Side-chain substitutions in a minibinder against a Bacillaceae SCP2 domain-containing protein

The site on this SCP2 domain-containing protein from Bacillaceae poses a mixed chemical problem. Hydrophobic helical side chains lie among lysines, arginines and a glutamate, so a binder has to cover a greasy surface while accommodating the charges around it.

Target sequence: MQDKESVPRNKAYIDYRILRCTLMEQLAKSFIQELEQKQHVFQVLQNRRLTVHFHSEAEHLYLRIEDGRADVISPIECEMEIYGPKTTLTHLFQKKIKLRQLMKEQPIQIKGPFRSILLLETILYLGKN

Starting 63-residue minibinder: SQEEIVRENFAKFKEGHSVLKAMGASKEEKKSFAYIFHMKVDESYPNLSDEMLEKLFDLVFAQ

Nothing here is measured: all structures and effects on binding are computed predictions. Each variant is built on the working design, the best so far. Substituted residues are always the binder's, and the partners they contact are the target's.

1. Leucine 48 to tyrosine changes a loop residue whose backbone hydrogen-bonds to target Arg115. Where this substitution is made, predicted affinity slips. The backbone bond persists, so the contacts do not explain the loss.

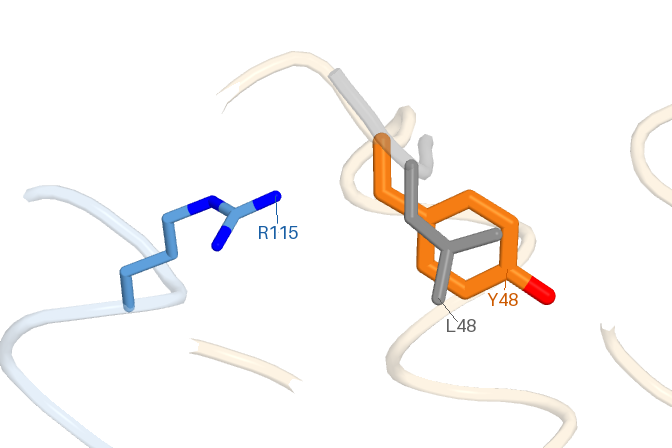
Leucine 48 to tyrosine beside Arg115, with the old side chain gray, the new one orange and target residues blue. Only one of the repeated predictions is pictured each time, with dashes for its possible hydrogen bonds; a bond that most other predictions lack is treated as absent in the text.

2. Tyrosine 35 to lysine in helix 2 accompanies glutamate 54 to lysine and phenylalanine 57 to glutamine in helix 3. Tyr35 hydrogen-bonds to Glu121 and touches Thr122, Tyr125 and Leu126. Glu54 pairs with Arg100, and Phe57 lies against Arg100 and Leu118. With these substitutions, the binder is predicted to grip far worse. No reliable pose emerges, though losing two rings and adding positive charge are plausible causes.

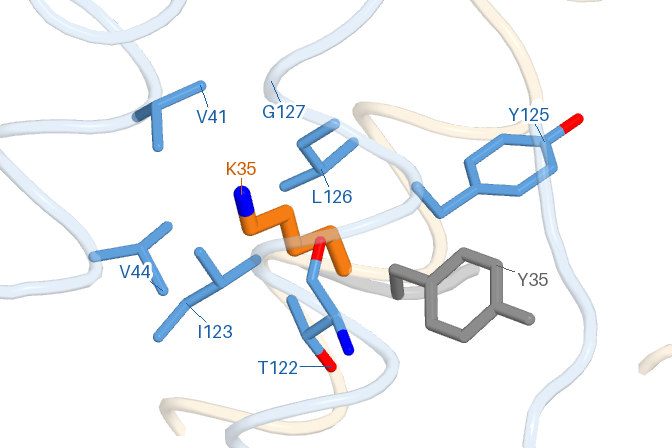
Tyrosine 35 to lysine, overlaid on the earlier pose near target Val44, Thr122, Tyr125 and Leu126.

3. Tyrosine 35 to asparagine and phenylalanine 57 to lysine replace the same rings, while methionine 39 to isoleucine alters a helix 2 residue nestled among Val44, Leu118, Leu119 and Thr122. Of the two designs, the better predicted binder is by far the working design. The variant cannot be placed with confidence, so lost packing is only a guess.

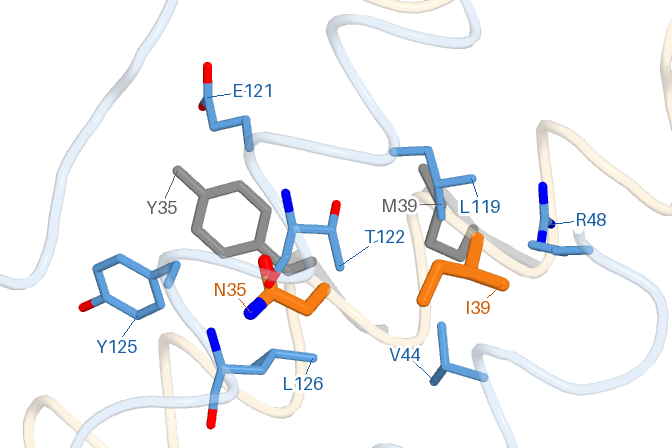
Methionine 39 to isoleucine and tyrosine 35 to asparagine, overlaid on the earlier pose near target Val44, Leu119, Glu121 and Tyr125.

4. Lysine 31 to asparagine changes a helix 2 residue resting on Tyr125, close to Lys98. If tested, it should come out far ahead of the working design. Asn31 hydrogen-bonds to both residues, and binder Phe57 gains contact with Phe114. Relief of repulsion between the lysines probably contributes. This becomes the working design.

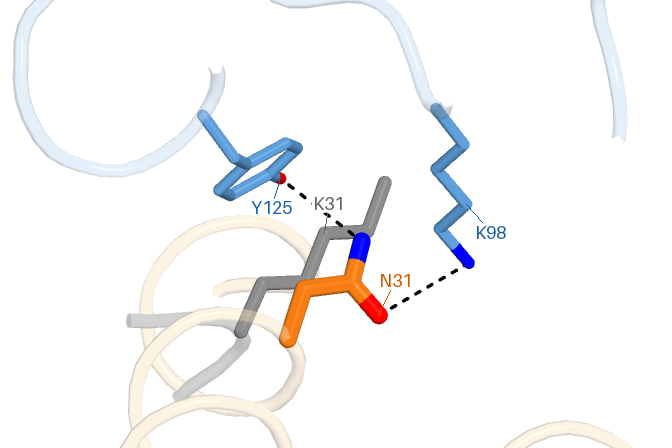
Lysine 31 to asparagine beside target Lys98 and Tyr125.

5. Glutamate 28 to aspartate in helix 2 joins phenylalanine 57 to tyrosine and phenylalanine 61 to tyrosine in helix 3. Glu28 touches Lys96, Phe57 covers Arg100, Phe114 and Leu118, and Phe61 meets Lys98. Together, the substitutions appear to favor binding in the model. Asp28 forms a salt bridge with Lys96 and a hydrogen bond to Tyr125, Tyr57 adds a hydrogen bond to Glu121, and Tyr61 stays on Lys98. The new polar bonds may explain the gain, although no substitution is isolated. All three carry forward.

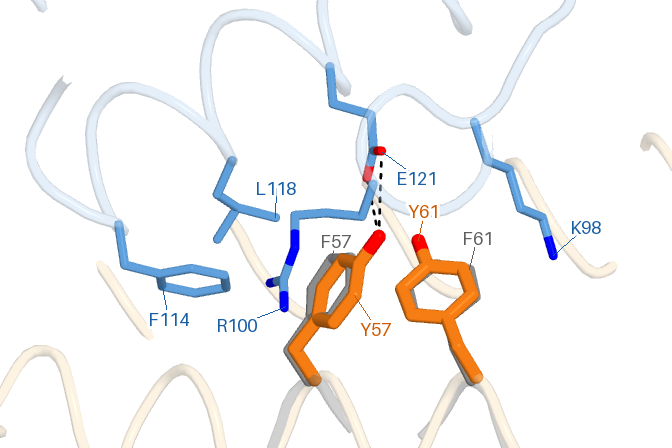
Phenylalanines 57 and 61 to tyrosine, with target Lys98, Arg100, Phe114, Leu118 and Glu121.

6. Tyrosine 35 to lysine, now alone, replaces the ring lying against Glu121, Thr122 and Tyr125. Where it is made, computed affinity falls steeply. Lys35 contacts Gln43 and Val44 instead of pairing with Glu121, suggesting that the ring helps seat the binder.

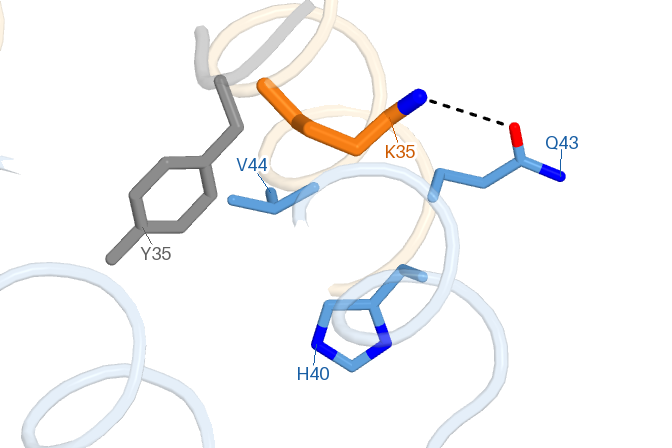
Tyrosine 35 to lysine near target His40, Gln43 and Val44, with the old binder overlaid on the new pose.

7. Methionine 39 to leucine and leucine 48 to aspartate alter the hydrophobic contact around Leu119 and the loop bonded to Arg115. With both, the binder is expected to grip worse. Leu39 keeps methionine's partners and adds packing against Arg48, while Asp48 retains the backbone bond, leaving the cause unclear.

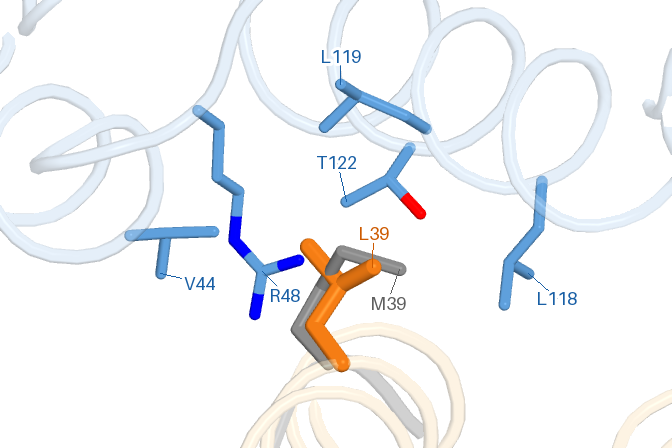
Methionine 39 to leucine among target Val44, Arg48, Leu118, Leu119 and Thr122.

8. Aspartate 28 to tyrosine and tyrosine 57 to glutamate replace the partner of Lys96 and the ring spanning Arg100, Phe114, Leu118 and Glu121. Of the two designs, the working design is predicted to bind far better. Tyr28 bonds to the backbone of Leu126 and Lys128 but has no salt bridge. Glu57 pairs with Arg100, yet gives up the ring's packing and approaches the like-charged Glu121, probably a poor trade.

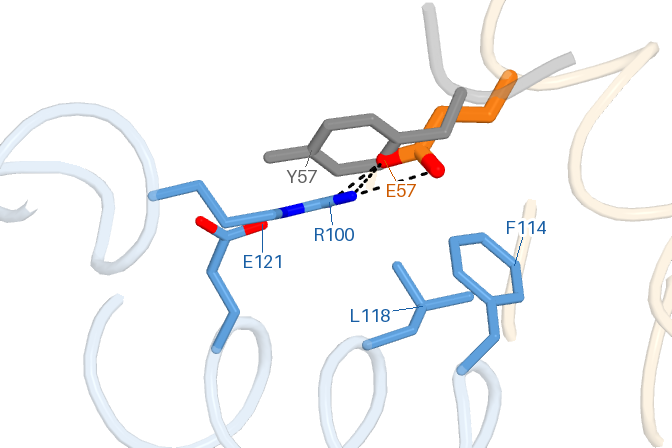
Tyrosine 57 to glutamate beside target Arg100, Phe114, Leu118 and Glu121.

9. Histidine 38 to phenylalanine, leucine 48 to tryptophan and glutamate 54 to tryptophan enlarge residues contacting Leu118, Arg115 and Arg100, respectively. If tested, this variant should finish far behind the working design. Those partners remain, but Trp54 cannot form a salt bridge with Arg100. That loss or the added bulk could be responsible.

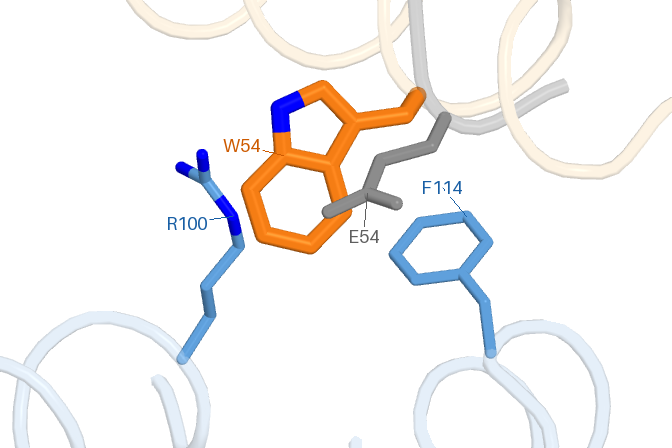
Glutamate 54 to tryptophan beside target Arg100 and Phe114.

10. Asparagine 31 to glutamine, leucine 53 to glutamate and glutamate 54 to serine come together. Asn31 bonds to Lys98 and Tyr125, Leu53 in helix 3 covers Phe114, Arg115 and Leu118, and Glu54 pairs with Arg100. As a set, they appear to strongly disfavor modelled binding. The pose shifts: Gln31 bonds to Lys98 and Thr122, Glu53 touches only Phe114, and Ser54 hydrogen-bonds to Arg100. Binder Tyr35 also loses its bond to Glu121. Putting charge on a hydrophobic patch while removing a salt bridge likely hurts.

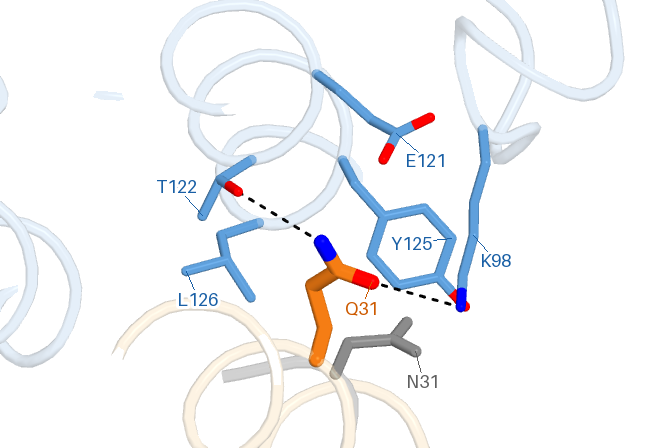
Asparagine 31 to glutamine near target Lys98, Thr122 and Tyr125, with the old binder overlaid on the new pose.

11. Tyrosine 35 to phenylalanine removes the hydroxyl that bonds to Glu121. Where this is done, predicted affinity drops. The ring keeps its neighbors and adds Lys98, while binder Asp50 loses a bond to the Phe114 backbone. The hydroxyl seems to contribute beyond the ring's packing.

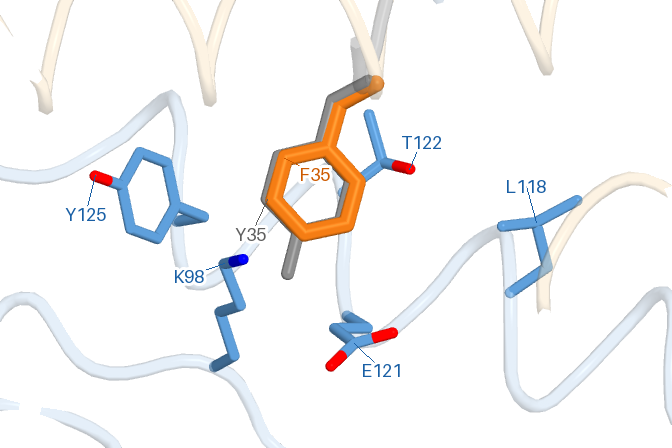
Tyrosine 35 to phenylalanine among target Lys98, Glu121, Thr122 and Tyr125.

12. Aspartate 42 to tryptophan replaces a helix 2 residue salt-bridged to Arg48 and Arg115. With it, the binder is expected to grip about the same. Trp42 lies against both arginines and Leu119, perhaps offsetting the lost bridges and a lost backbone bond from binder Tyr45 to Arg115. The working design keeps Asp42.

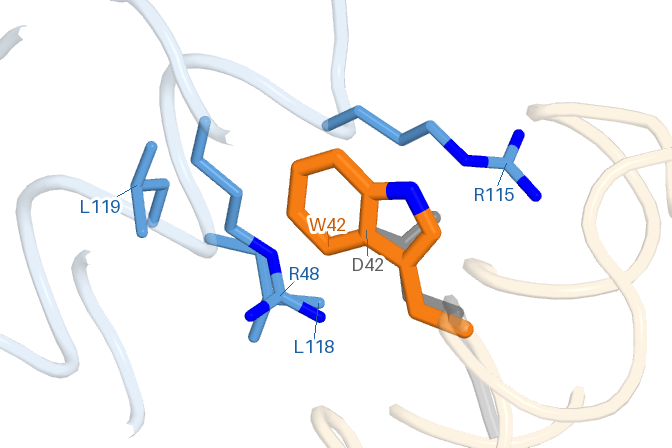
Aspartate 42 to tryptophan beside target Arg48, Arg115, Leu118 and Leu119.

13. Aspartate 28 to glutamate, asparagine 31 to methionine and methionine 39 to phenylalanine change both hydrogen-bond partners of Tyr125 and the contact around Leu119. Between this variant and the working design, the prediction heavily favors the latter. Glu28 still pairs with Lys96, but both bonds to Tyr125 vanish. Phe39 touches only Val44 and Arg48, suggesting that a rigid ring fits poorly where flexible methionine sat.

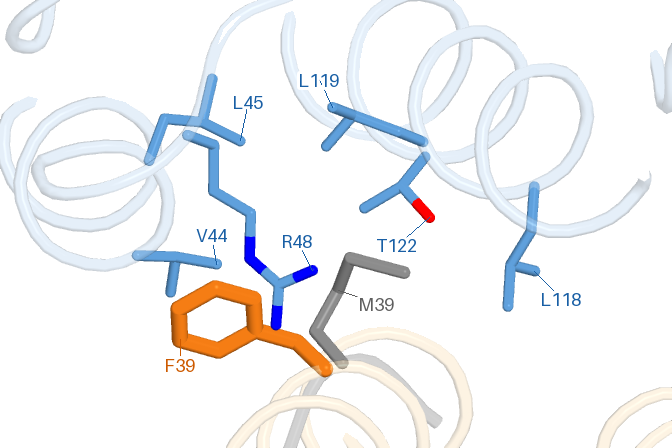
Methionine 39 to phenylalanine near target Val44, Arg48, Leu118, Leu119 and Thr122.

14. Histidine 38 to methionine changes a helix 2 contact with Leu118, and tyrosine 61 to phenylalanine restores the original ring on Lys98. If tested, the pair should come out ahead of the working design. The partners are unchanged, so the contacts offer no clear explanation, though methionine may suit the nonpolar leucine better. Both substitutions carry forward.

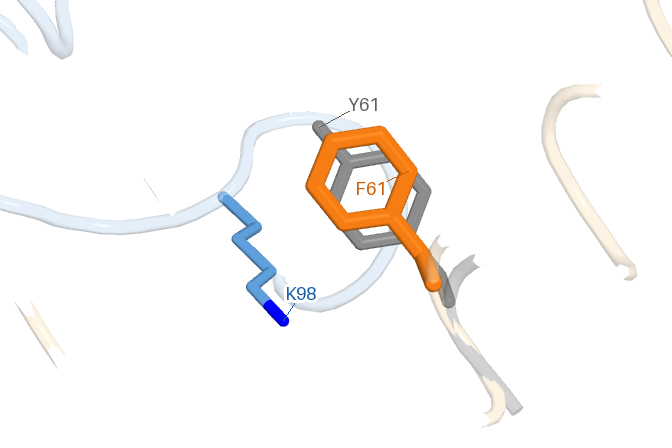
Tyrosine 61 to phenylalanine beside target Lys98.

15. Asparagine 31 to methionine accompanies aspartate 50 to glutamate. Asn31 bonds to Lys98 and Tyr125, while Asp50 in helix 3 pairs with Arg115 and bonds to the Phe114 backbone. Taken together, they appear binding-neutral in the model and are not kept. Met31 rests against asparagine's former partners, and Glu50 touches Pro113 and bonds to the backbone of Phe114 and Arg115. These contacts may balance the lost hydrogen bonds and salt bridges, including that of binder Asp58 with Arg100.

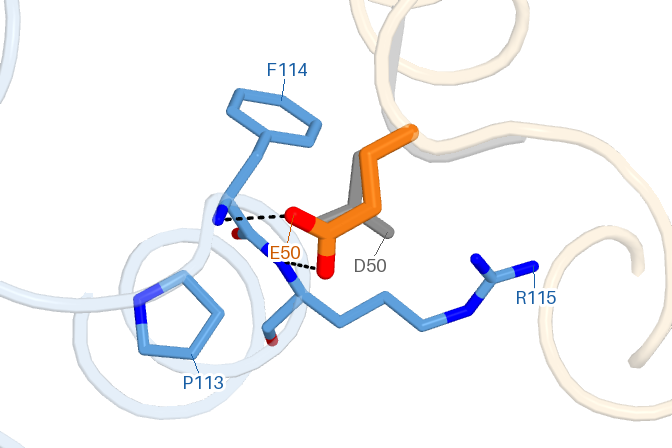
Aspartate 50 to glutamate beside target Pro113, Phe114 and Arg115.

16. Methionine 39 to glutamine and leucine 53 to phenylalanine alter two nonpolar residues that meet Leu118. Where both are made, computed affinity slips. Gln39 hydrogen-bonds to Arg48 and Thr122 but leaves Leu118. Phe53 keeps leucine's partners, while binder Asp50 loses hold of Phe114. Burying an amide or crowding helix 3 may be the cost.

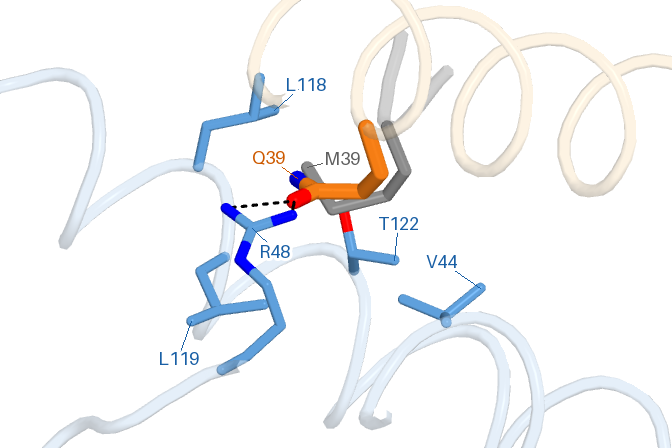
Methionine 39 to glutamine among target Val44, Arg48, Leu118, Leu119 and Thr122.

17. Asparagine 31 to leucine and aspartate 50 to methionine replace the polar groups bonded to Lys98 and Tyr125, and to Phe114 and Arg115. With these, the binder is predicted to grip far worse. Leu31 touches Tyr125 and Leu126, Met50 touches only Phe114, and binder Asp28 loses Lys96 and Tyr125. Giving up polar anchors on both helices is a likely cause.

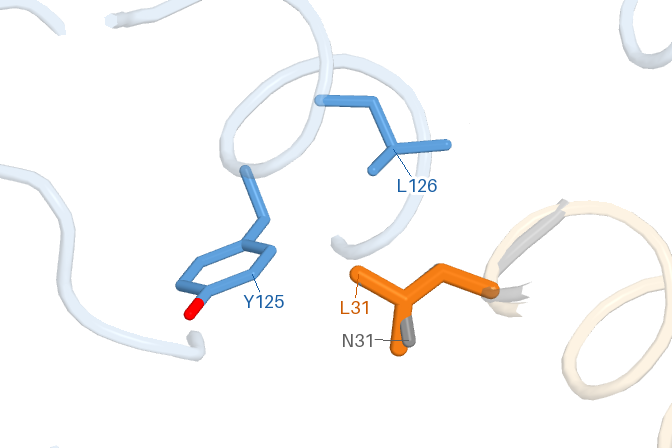
Asparagine 31 to leucine near target Tyr125 and Leu126, with the old binder overlaid on the new pose.

The best design overall is variant 14, which has a confidently modelled interface and is predicted to bind far better than the start. It differs from the start by Asp28, Asn31, Met38 and Tyr57.

Final sequence: SQEEIVRENFAKFKEGHSVLKAMGASKDEKNSFAYIFMMKVDESYPNLSDEMLEKLYDLVFAQ

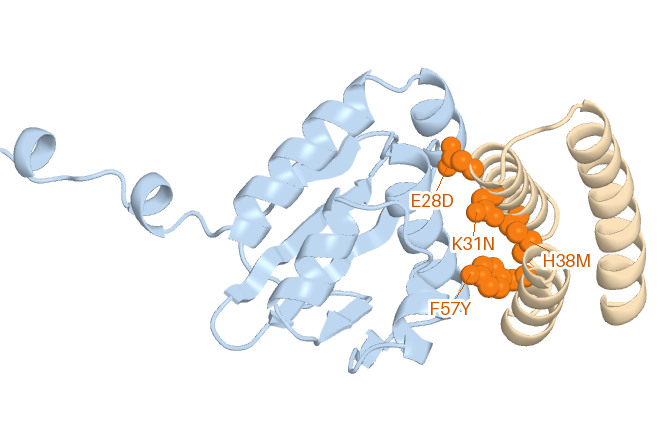
The final complex, with the target pale blue, the binder pale orange and side chains that differ from the start as orange spheres.

The predictions favor a nonpolar center, with binder Met38, Met39 and Leu53 covering the target surface around Leu118. Tyrosines at binder positions 35 and 57 combine ring packing with hydrogen bonds to target Glu121, and the evidence is most direct for Tyr35. Around this center, the favored design sets acids against the target's positive charges: Asp28 against Lys96, Asp50 against Arg115, and Glu54 and Asp58 against Arg100. Neutral Asn31 and Phe61 meet target Lys98, and binder position 42 accepts either aspartate or tryptophan.

The predictions argue against lysine at binder position 31, lysine or phenylalanine at 35, and tyrosine at 48. Less certainly, because these substitutions come only in combinations, they also disfavor replacing Met39, putting charge at 53 or 57, and removing the acid at 54.